User: A tyrosine in a loop between two helices marks the site on my target, human CHCHD7. What does an antibody Fv need to bind there?

Target: MPSVTQRLRDPDINPCLSESDASTRCLDENNYDRERCSTYFLRYKNCRRFWNSIVMQRRKNGVKPFMPTAAERDEILRAVGNMPY

Starting Fv: VH: EVQLVESGAEVKKPGSSVKVSCKASGGTFSDYSISWVRQAPGQGPEWMGMIIPIFGTARYAPKFQGRVTITADDFAGTVYMELSSLRSEDTAMYYCAREDWTKYYYMDVWGKGTTVTVSS VL: QSVLTQPPSVSAAPGQKVTISCSGSSSNIGNNYVSWYQQLPGTAPKLLIYDNNKRPSGIPDRFSGSKSGTSATLGITGLQTGDEANYYCGTWDRSLSAGVVFGGGTKLTVL

Model: That residue, target Tyr32, touches VH Thr57, VH Arg59 and VL Trp92, while nearby target Arg34 pairs with VH Glu99. Numbering is sequential along each chain. All structures and binding effects here are computed predictions, not laboratory measurements.

User: How do VH T102S and VL N32Y together affect recognition?

Model: Predicted recognition improves greatly, and this becomes the template. In CDR-H3, serine keeps the hydrogen bond to target Lys45 and the contact with Phe41, but no longer packs against Lys45. In CDR-L1, tyrosine reaches target Asp33 to pack and hydrogen-bond, where asparagine had no steady partner. VL Arg94 loses its salt bridge to that aspartate. Neither change can be credited alone.

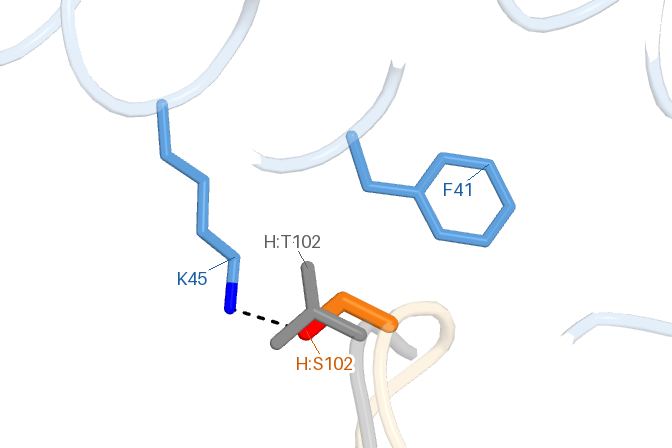
VH T102S is shown beside target Phe41 and Lys45, with the old side chain gray, the new one orange and the target's residues blue. Here and below, any dashes link polar atoms that lie close in one sampled model; the text goes by what most predictions agree on, which may be fewer bonds.

User: Predict the consequence of VH Y105W for target engagement.

Model: Probably no change, so the template stays. Tryptophan still lies against target Arg34 but loses tyrosine's hydrogen bonds to it and to the target Tyr32 backbone. New VL contacts with target Asn31 may compensate.

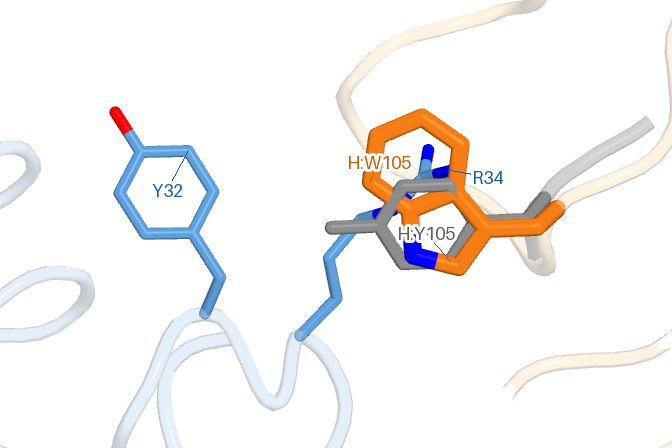
VH Y105W is shown with target Tyr32 and Arg34.

User: Characterise the binding outcome of VH S33A with VH P62Q.

Model: Predicted binding is about the same, and neither is kept. Alanine in CDR-H1 lacks the hydroxyl that bonded to target Arg34, while VH Ser30 and Asp31 gain polar contacts with target Arg48. Framework position 62 makes no steady contact either way.

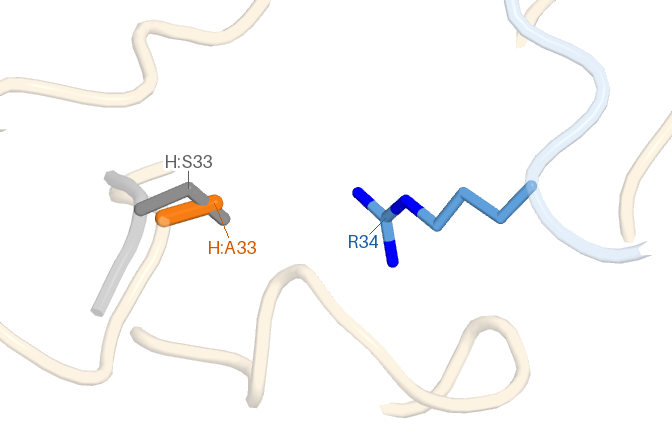
VH S33A is shown with target Arg34.

User: What happens to recognition if VH S33A comes with VH Y104W?

Model: Modelled recognition looks essentially the same, leaving the template as it is. The serine's bond to target Arg34 disappears again, and the larger CDR-H3 ring rests on target Glu35 as tyrosine does.

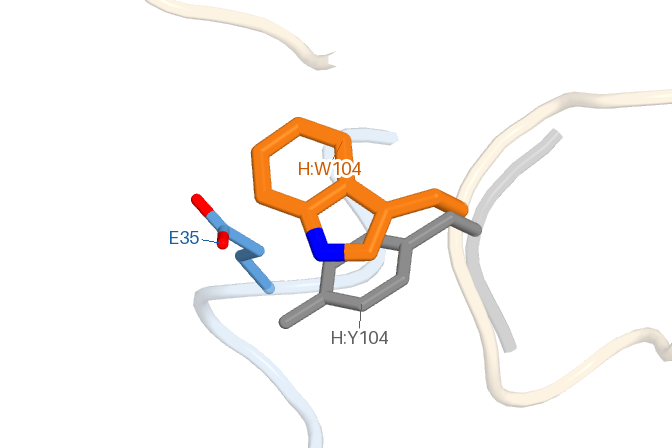
VH Y104W is shown with target Glu35.

User: What do you expect for engagement from VH A58K and VH E99D?

Model: Stronger engagement is expected, and both enter the template. Lys58 in CDR-H2 hydrogen-bonds through its backbone to target Tyr32, which alanine only grazed. Asp99 keeps the salt bridge to target Arg34 with a shorter side chain. That reach may suit the arginine better, though this trial cannot separate the changes.

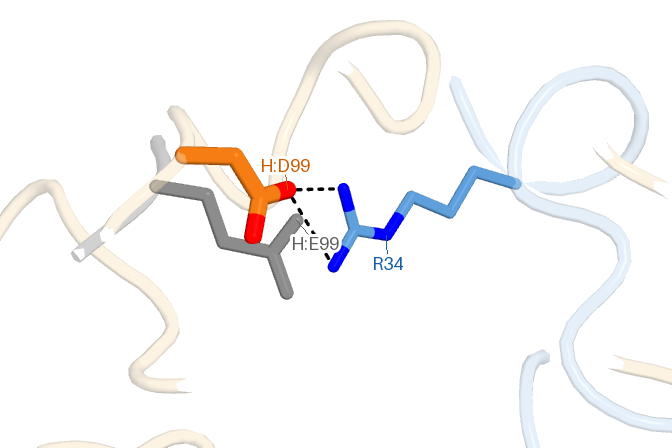
VH E99D is shown with target Arg34.

User: Characterise binding with VH T57K, R59K and Y104F.

Model: Computed binding is essentially unchanged, so none is kept. Lys57 trades threonine's hydrogen bond to target Tyr32 for a salt bridge with target Asp28, and VH Phe55 shifts from target Ser20 and Ser23 to Thr24. These gains and losses may cancel. VH Lys59 preserves the contacts with target Asn31 and Tyr32, and VH Phe104 the one with Glu35.

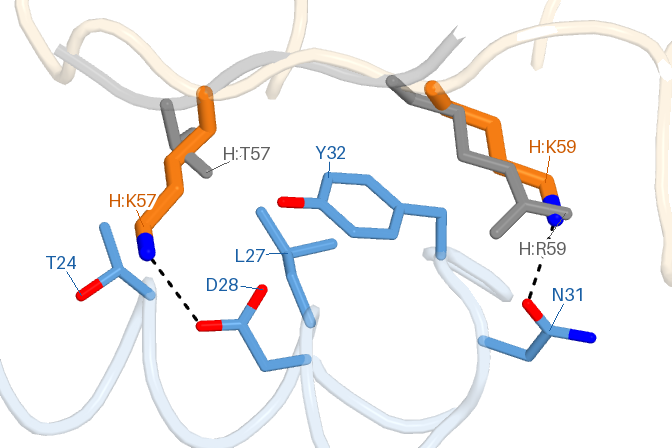
VH T57K and R59K are shown with target Thr24, Leu27, Asp28, Asn31 and Tyr32.

User: How does recognition respond to VH T57K, K58A and R59K?

Model: It looks much the same in the prediction, and the template holds. Lys57 again pairs with target Asp28, but positions 57 and 58 both lose their hydrogen bonds to target Tyr32. An added salt bridge need not bring a net gain.

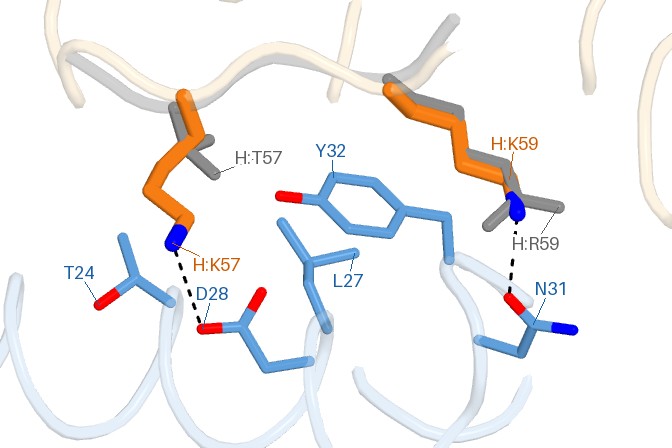
VH T57K and R59K appear beside target Thr24, Leu27, Asp28, Asn31 and Tyr32.

User: Predict engagement for VH K58A, R59K and Y104F.

Model: Probably no change, and nothing carries forward. Position 58 loses its backbone bond to target Tyr32. Lysine can replace arginine as a hydrogen-bond donor to target Asn31, and phenylalanine needs no hydroxyl to lie against target Glu35.

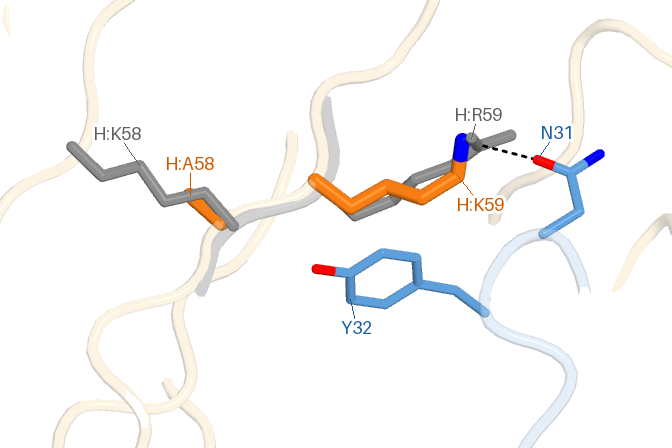
VH R59K and K58A are shown with target Asn31 and Tyr32.

User: What is the binding outcome of VH R59K and Y104W with VL Y32H and S97Y?

Model: Predicted binding is about level, so the template stays. VL His32 contacts target Glu35 in place of Asp33, and both it and VH Trp104 hydrogen-bond to that glutamate. VH Lys59 keeps arginine's partners, while VL position 97 has no steady partner before or after.

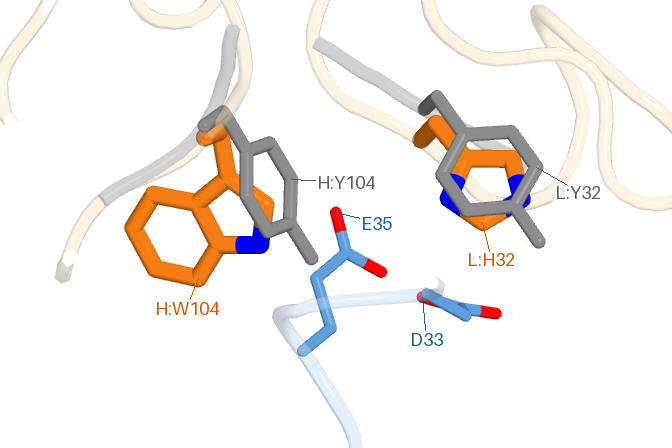
VL Y32H and VH Y104W are shown with target Asp33 and Glu35.

User: Help me understand how VH S33A, K58A and Y104W affect recognition.

Model: Predicted recognition suffers slightly, and they are dropped. Trp104 still touches target Glu35, but the alanines give up hydrogen bonds to target Arg34 and Tyr32, and VH Arg59 loses its bond to Asn31. Each change also appears in a neutral trial, so small losses may be accumulating.

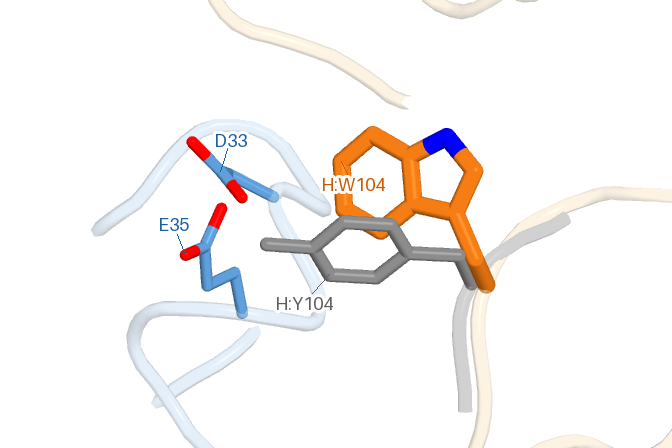
VH Y104W is shown with target Asp33 and Glu35.

User: Predict the consequence of VH D31S, R59K and Y104F with VL Y32N.

Model: Slightly stronger engagement is predicted, making this the template. Restoring VL Asn32 removes the tyrosine's contacts with target Asp33, while VL Arg94 gains salt bridges to Asp33 and Glu35. VH Lys59 and Phe104 keep the existing contacts, and VH position 31 has no steady ones either way. Better charge pairing with this acidic patch may explain the gain, but no single change is isolated.

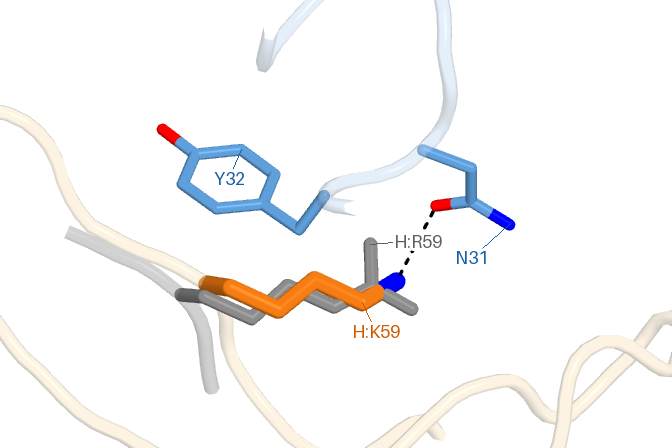
VH R59K is shown with target Asn31 and Tyr32.

User: Characterise the binding outcome of VH F55L.

Model: Modelled binding is impaired, so phenylalanine stays. Leucine in this CDR-H2 position still touches target Ser20 and Ser23 but loses Tyr44. The aromatic ring probably spans the two helices better than a smaller, branched side chain.

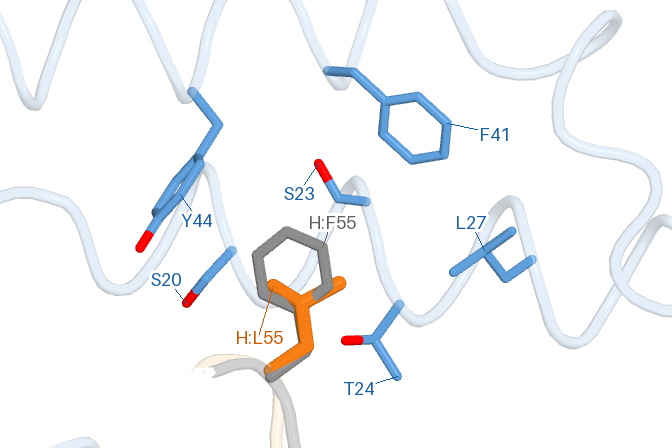
VH F55L is shown with target Ser20, Ser23, Thr24, Leu27, Phe41 and Tyr44.

User: What does VH K58A alone do to recognition?

Model: Predicted recognition is essentially the same, and the template keeps lysine. The backbone bond to target Tyr32 goes at no evident cost. This hints that VH E99D mattered more in their shared trial, although the background now differs.

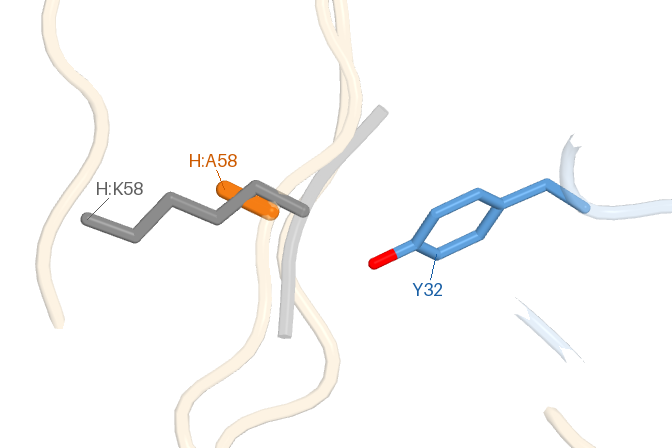
VH K58A is shown with target Tyr32.

User: Predict engagement for VH S30N and T57K with VL S97Y.

Model: Weaker engagement is expected, and none is kept. VH Asn30 only brushes target Val4 and Leu8, and VL Tyr97 finds no steady partner. VH Lys57 pairs with target Asp28, but positions 57 and 58 lose their bonds to target Tyr32, and VH Phe55 leaves target Ser23 and Tyr44. Losing Tyr44 echoes F55L and may matter. However, T57K also occurs in neutral trials, so it cannot take the blame alone.

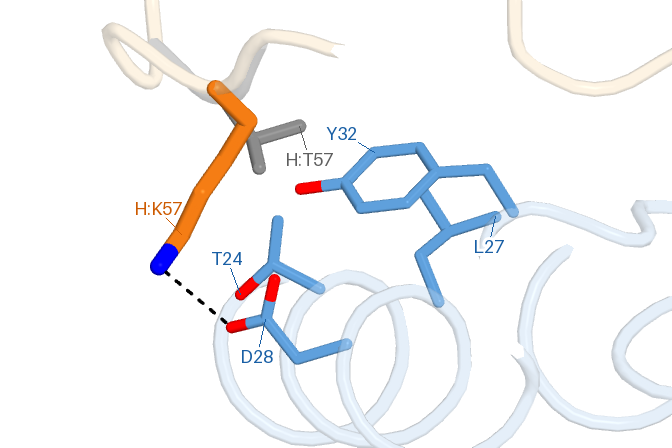
VH T57K is shown with target Thr24, Leu27, Asp28 and Tyr32.

User: Which design comes out best overall?

Model: The current template, predicted to bind far better than the start. It carries VH D31S, A58K, R59K, E99D, T102S and Y104F, with VL back at its starting sequence.

Final Fv: VH: EVQLVESGAEVKKPGSSVKVSCKASGGTFSSYSISWVRQAPGQGPEWMGMIIPIFGTKKYAPKFQGRVTITADDFAGTVYMELSSLRSEDTAMYYCARDDWSKFYYMDVWGKGTTVTVSS VL: QSVLTQPPSVSAAPGQKVTISCSGSSSNIGNNYVSWYQQLPGTAPKLLIYDNNKRPSGIPDRFSGSKSGTSATLGITGLQTGDEANYYCGTWDRSLSAGVVFGGGTKLTVL

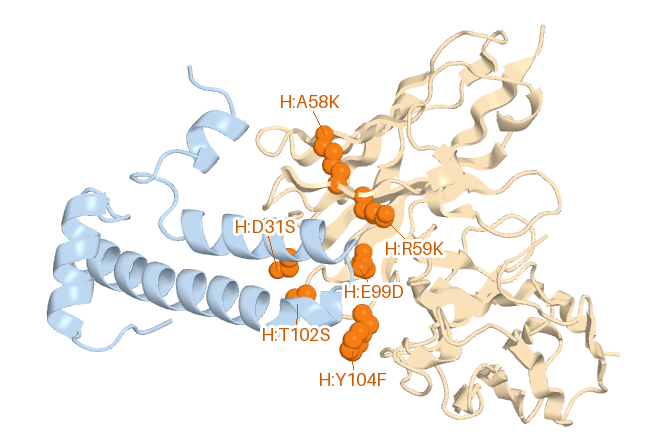
The final complex is shown with the target pale blue, the binder pale orange and side chains that differ from the start as orange spheres.

User: What does this target want from a binder?

Model: The predictions favor surrounding target Tyr32 and Arg34. The tyrosine meets VH Met50, Thr57 and Lys59 and VL Trp92, with Thr57 supplying a hydrogen bond. The arginine takes an acid at VH 99, aspartate in the best design, plus hydrogen bonds from VH Ser33, Tyr105 and the CDR-H3 backbone.

On the helices, they favor an aromatic ring at VH 55 reaching target Tyr44, with VH Trp101 and a small hydroxyl side chain at VH 102 against target Phe41 and Lys45. A positive VL Arg94 complements target Asp33 and Glu35. There is latitude at VH 58, while VH 59 accepts arginine or lysine and VH 104 accepts each aromatic tried.

They argue against swapping VH Phe55 for leucine, combining changes that pull it off target Tyr44, or stripping hydrogen bonds from target Asn31, Tyr32 and Arg34 at once. Larger rings at VH 104 or 105 and a lysine reaching target Asp28 bring no predicted gain in the variants tried.